A helical minibinder against a YlxR family protein

The starting design was a minibinder of 67 residues that laid its first and third helices against a YlxR family protein from a Clostridiaceae bacterium. All structures and effects on binding described here were computed, and none was tested by experiment.

Target sequence: MIKRQPLRMCVCCRERDEQRNLMRFVVSDGEVVPDPTGRAPGRGAYVCGKPECLEAVLKKRRLGQALKAGQGEAVEKAIAALQQAKE

Starting binder sequence: QSEEEEFVNFLKMMVKLARAAEKKSEKEVRELFKKEVKKFKNPRIREDAEDFLDFILRWRRRRLENQ

Computed backbone of the complex, before any changes:
Amino acid sequence: MIKRQPLRMCVCCRERDEQRNLMRFVVSDGEVVPDPTGRAPGRGAYVCGKPECLEAVLKKRRLGQALKAGQGEAVEKAIAALQQAKE
Amino acid sequence: QSEEEEFVNFLKMMVKLARAAEKKSEKEVRELFKKEVKKFKNPRIREDAEDFLDFILRWRRRRLENQ
């Protein structure tokens, strides 16, 4: 038996959908990780399956903003650290 | 490779699969997945990738039903 899930909003296109129809990301141990089952604890950010939305996550760091309720800086620091490594 | 590198590579795989799901058959998406999943050695990441495949194929089916 599948119960109706809460509505969540895609952080990229802002369309609402049932949670099961969106890909969830969470922060775990200071890192942003995918949560495809939706079962990991904590605040999540949700992205729909449209390729432009998933690509926007990669290019624009939209997850950092959505997870900013405490954790957006971790992703920014990780990228900054890679950029500071010598060529 | 670092966990951040694996996350970025996982996002890249997600985009490739989502693009394939828009234009190709389910079989073709599964074949692309088999090639992409070999890039990850961490069993946890491979499990997450399997779950994403289920997600994107469900997304594909739903989109086709709603046309």

The binder's first helix covered a largely nonpolar stretch of the target that included Phe25, Pro34, Pro51 and Leu58. Its third helix ran from the target's Pro36 past Met23 to Asn21 and Asp17. Each round made two changes to the working design, the best binder up to that point.

The first round put tryptophan in place of Phe10, which rested on target Pro34, and glutamate in place of Arg58, which hydrogen-bonded to the backbone of target Arg20. Predicted affinity decreased, and the changes were dropped. Tryptophan reached no new partner, while glutamate, unable to donate a hydrogen bond, lost the backbone link, a likely cost.

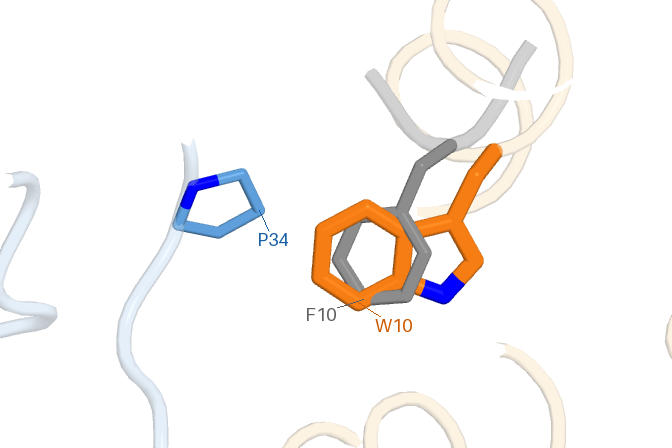
Tryptophan in place of Phe10 beside target Pro34, with the old side chain gray, the new one orange and the target blue. The close-ups each come from a single predicted structure, whose polar contacts are dashed; a bond that most other predictions lack is treated as absent in the text.

The second round tried isoleucine in place of Phe52, which touched target Met23 and Leu54, and valine in place of Phe55, which spanned target Asn21, Leu22, Met23 and Gly49. The modelled interface deteriorated, and both phenylalanines stayed. Isoleucine retained only Met23, and valine only Leu22 and Met23, suggesting that these shorter side chains could not cover the surface.

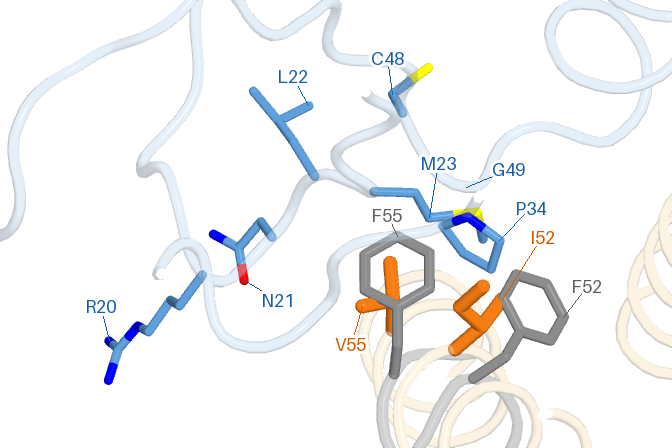
Valine in place of Phe55 and isoleucine in place of Phe52, near target Leu22, Met23 and Gly49.

The third round brought asparagine in place of Glu3, which lay against the like-charged target Glu31, and glutamate in place of Asp51, on target Pro36. Predicted affinity increased, and this became the working design. Asparagine made no steady contact, while the longer glutamate also reached target Thr37. Relief of repulsion, added reach or both may have helped.

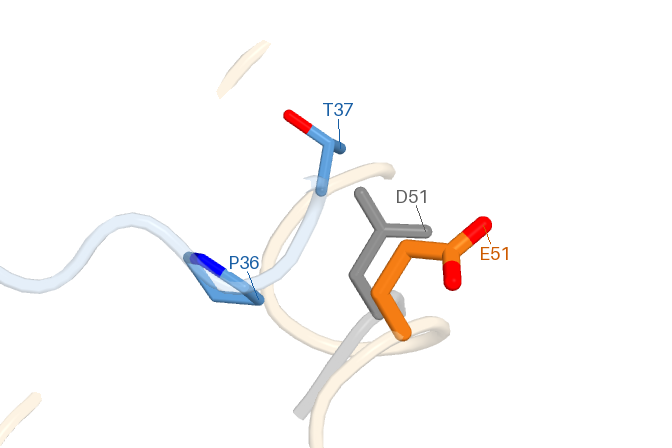
Glutamate in place of Asp51, beside target Pro36 and Thr37.

In the fourth round, the third helix received arginine in place of Asp48, on target Pro36, and phenylalanine in place of Ile56, on target Gly49. By the model, the variant was less likely to bind, and it was set aside. Arginine only grazed target Pro34 and Pro36, and phenylalanine found no additional partner. The extra bulk may have disturbed neighbours, since binder Phe52 lost target Leu54.

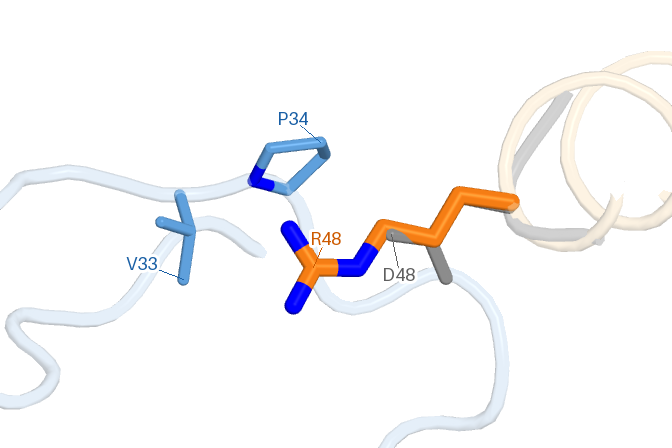
Arginine in place of Asp48 near target Val33 and Pro34, with the old binder overlaid on the new pose.

The fifth round put leucine in place of Phe7, then touching target Val33 and Arg61, and glutamine in place of Trp59, which lay over target Cys48, Gly49 and Lys50. The modelled interface improved, and both changes were carried forward. Leucine settled against target Glu31, Val33 and Ala74, while binder Gln59 and Arg62 both hydrogen-bonded to target Asn21. That amide plausibly preferred polar partners, though the leucine could also have contributed.

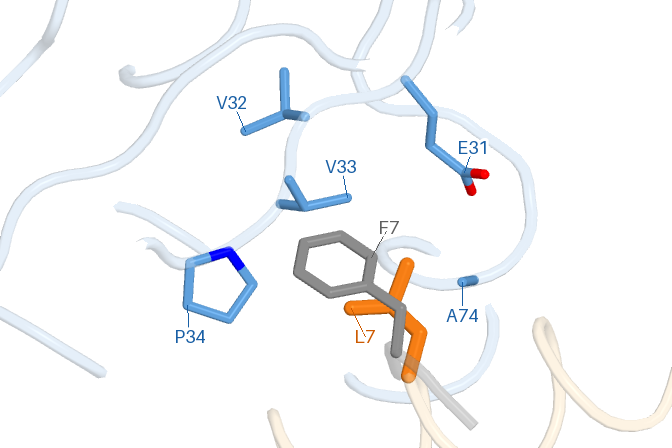
Leucine in place of Phe7 near target Glu31, Val33 and Ala74, with the old binder overlaid.

The sixth round introduced tryptophan in place of Asp48, on target Pro36, and histidine in place of Arg62, which formed a salt bridge with target Asp17 and a hydrogen bond with Asn21. Predicted affinity decreased sharply, and neither was kept. Tryptophan added contact with target Pro34, but histidine scarcely reached Asp17. Shorter and mostly uncharged, it probably could not do the arginine's work.

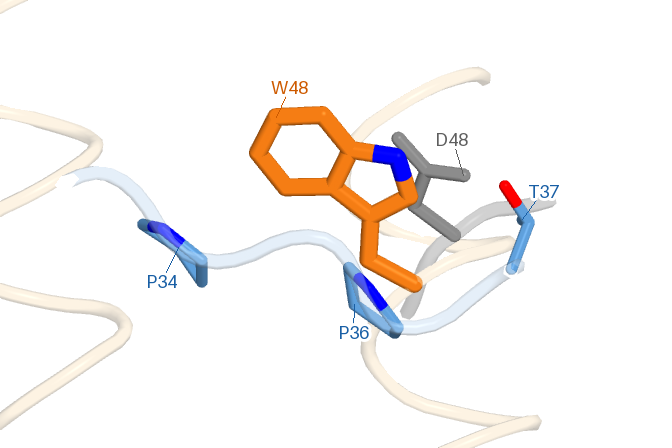
Tryptophan in place of Asp48, beside target Pro34, Pro36 and Thr37.

The seventh round tried threonine in place of Glu22, on target Pro51 and near Glu52, and serine in place of Phe55, on the target patch around Leu22 and Met23. The modelled interface deteriorated greatly, so the working design stood. Threonine held Pro51, but serine merely brushed the patch. As in the second round, removing the aromatic ring was a likely cause.

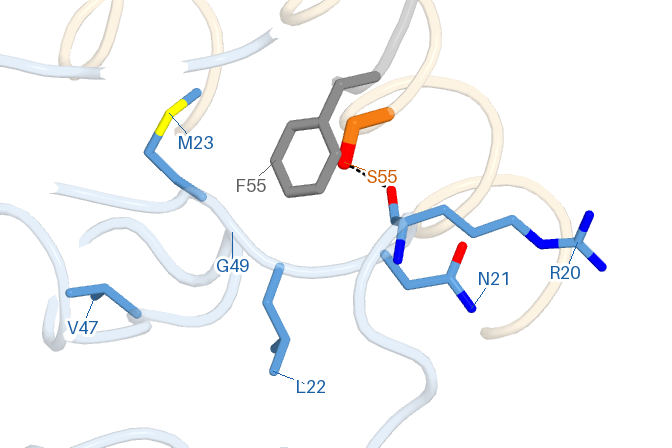
Serine in place of Phe55, near target Arg20, Asn21, Leu22 and Met23.

The eighth round placed serine in place of Met14, which touched target Met23, Phe25 and Pro34, and tyrosine in place of Arg62, the partner of target Asp17 and Asn21. The variant was far less likely to bind, by the model, and was discarded. Serine only skimmed target Leu54, tyrosine had no lasting contact, and the binder shifted. Losing nonpolar packing and a salt bridge together probably unseated it.

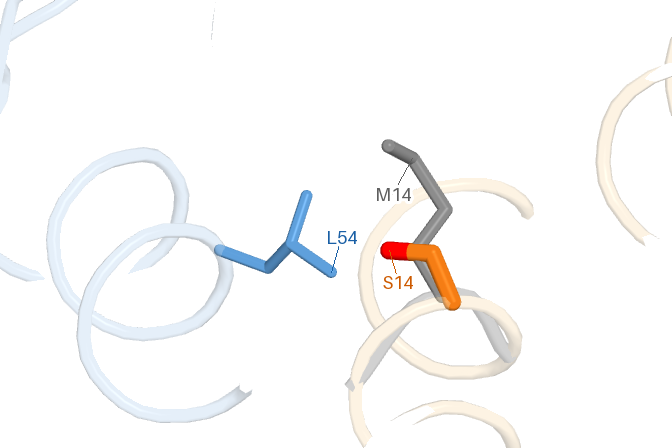
Serine in place of Met14 near target Leu54, with the old binder overlaid.

The ninth round put glutamine in place of Glu4, which paired with target Lys77 but lay near Glu73, and valine in place of Glu22, on target Pro51 near Glu52. Predicted affinity was essentially unchanged, and the working design remained. Glutamine touched target Ala74, and valine kept Pro51. Reduced repulsion may have been offset by the lost salt bridge.

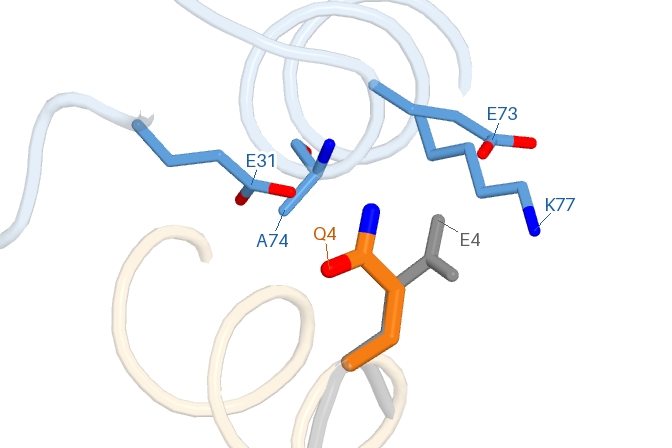
Glutamine in place of Glu4, near target Glu73, Ala74 and Lys77.

The tenth round again used glutamine in place of Glu4, the partner of target Lys77, now with threonine in place of Val8, which touched target Ala74, Lys77 and Ala78. By the model, this design was more likely to bind, and both changes were adopted. Threonine and the glutamine's backbone each hydrogen-bonded to target Arg61. Given the ninth round, the threonine hydroxyl seemed the likelier source of the gain, although it was never tried alone.

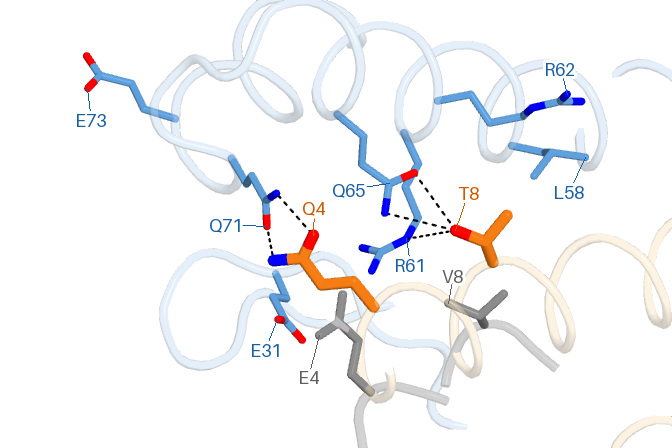
Glutamine in place of Glu4 and threonine in place of Val8, near target Leu58, Arg61 and Glu73.

The eleventh round brought asparagine in place of Leu11, seated on target Phe25 and Leu58, and lysine in place of Gln59, bonded to target Asn21. Predicted affinity decreased steeply, and the pair was dropped. Lysine gained a salt bridge to target Asp17 and hydrogen bonds to the target backbone, but asparagine lost Phe25. A polar amide on this greasy surface probably cost more than those bonds repaid.

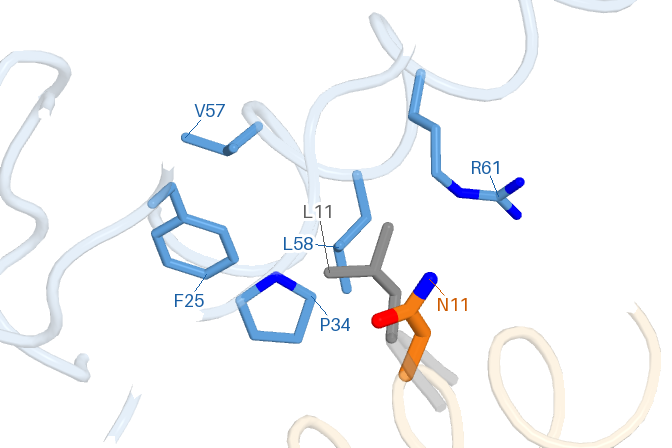
Asparagine in place of Leu11, near target Phe25, Val57 and Leu58.

The twelfth round tried valine in place of Lys12, near the target's like-charged Arg62, and arginine in place of Glu50, which had no steady target contact. The modelled interface deteriorated, and neither change was retained. Valine reached target Ala78 and Leu82, and the new arginine found no partner. Binder Leu11 and Phe52 lost target Phe25 and Leu54 respectively, so packing at the edge may have come at the centre's expense.

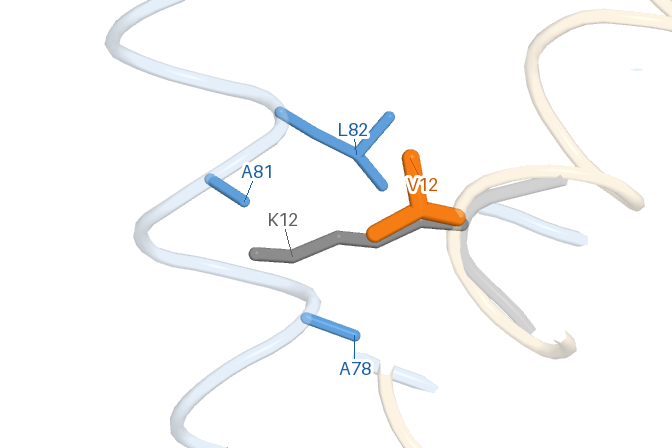
Valine in place of Lys12 near target Ala78, Ala81 and Leu82, with the old binder overlaid.

In the thirteenth round, the first helix took isoleucine in place of Phe10, on target Pro34, and tyrosine in place of Ala18, on target Pro51. Binding became much less likely, by the model, and the variant was abandoned. Isoleucine hardly reached Pro34, while tyrosine spread over target Gly49, Lys50 and Pro51. Binder Met14 and Glu22 also lost contacts, perhaps because the large ring nudged the helix.

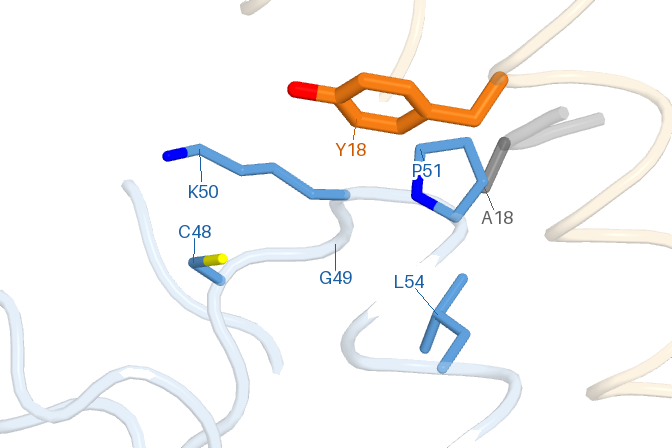
Tyrosine in place of Ala18, beside target Gly49, Lys50 and Pro51.

The fourteenth round put glutamine in place of Ala18 and methionine in place of Arg19. Both old residues touched target Pro51, and the arginine formed a salt bridge with target Glu55. The modelled interface deteriorated severely, leaving the working design as it was. Glutamine met target Pro51 and Leu54, but methionine made no steady contact. The lost charge pair, crowding at position 18 or both were plausible causes.

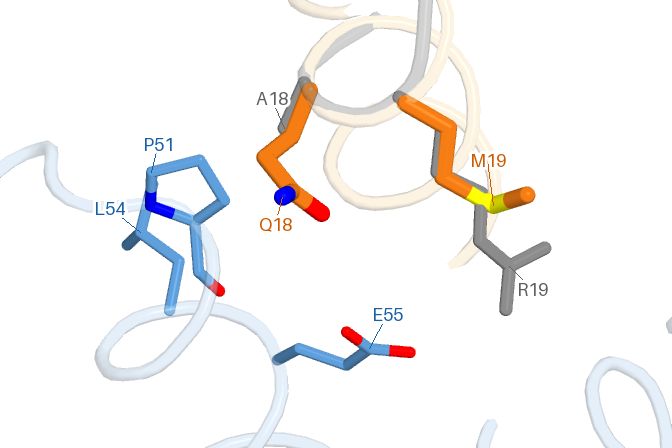
Glutamine in place of Ala18 and methionine in place of Arg19 near target Pro51, Leu54 and Glu55, with the old binder overlaid.

The fifteenth round introduced methionine in place of Leu7, then against target Val33 and Arg61, and glycine in place of Arg19, the partner of target Pro51 and Glu55. Predicted affinity decreased, and both were rejected. Methionine lay on target Pro34 and Ala74, while glycine only grazed Pro51. The missing salt bridge was again a likely cost, and glycine also tends to loosen helices.

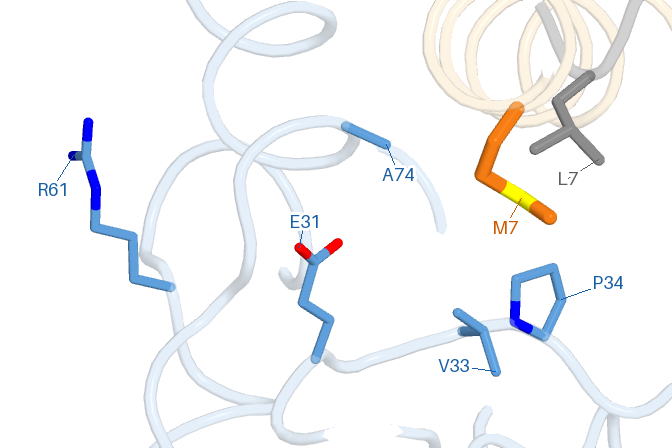
Methionine in place of Leu7, near target Val33, Pro34, Arg61 and Ala74.

The sixteenth round put glutamate in place of both Gln4, whose backbone bonded to target Arg61, and Gln59, which bonded to target Asn21. The variant was less likely to bind, by the model, and the glutamines stayed. Binder Glu4 sat near the acidic target residues Glu31 and Glu73, and binder Glu59 scarcely met Asn21. Repulsion and lost hydrogen bonds probably both counted.

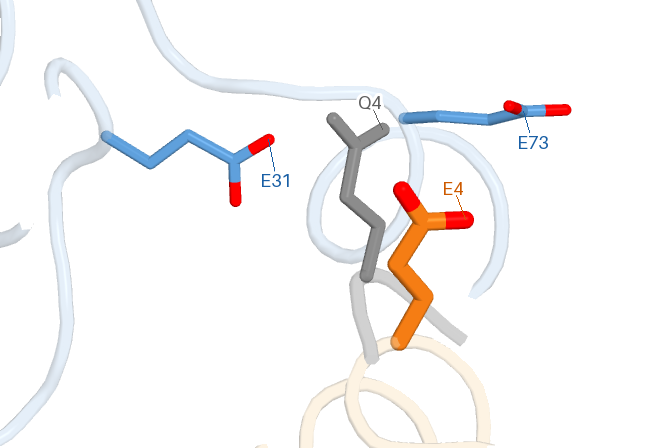
Glutamate in place of Gln4 near target Glu31 and Glu73, with the old binder overlaid.

The best design was therefore that of the tenth round, carrying Asn3, Gln4, Leu7, Thr8, Glu51 and Gln59. By the model it was far more likely to bind than the starting design, and its interface was predicted with confidence.

Final binder sequence: QSNQEELTNFLKMMVKLARAAEKKSEKEVRELFKKEVKKFKNPRIREDAEEFLDFILRQRRRRLENQ

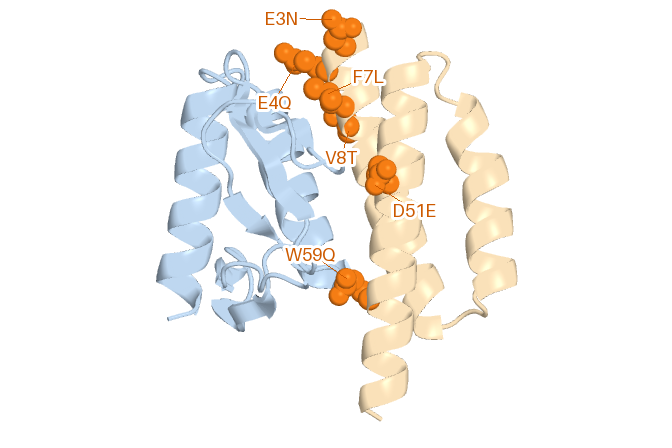
The final complex, with the target pale blue, the binder pale orange and side chains that differ from the start as orange spheres.

Because changes came in pairs, the needs of single positions remained inferences. The predictions favored a nonpolar centre, with binder Leu11 and Met14 on target Phe25, binder Phe10 on target Pro34, the rings of binder Phe52 and Phe55 around target Met23, and a small residue at position 18 against target Pro51. Around it they favored polar partners: arginines at binder positions 19, 58 and 62 for target Glu55, the Arg20 backbone and Asp17 respectively, glutamine at 59 for target Asn21, and threonine at 8 for target Arg61. Neutral amides at 3 and 4, leucine at 7 and glutamate at 51 accompanied gains. The predictions disfavored shrinking the central side chains or making them polar, removing those arginines, adding bulk at 18 or 48, and placing acids near target Glu31.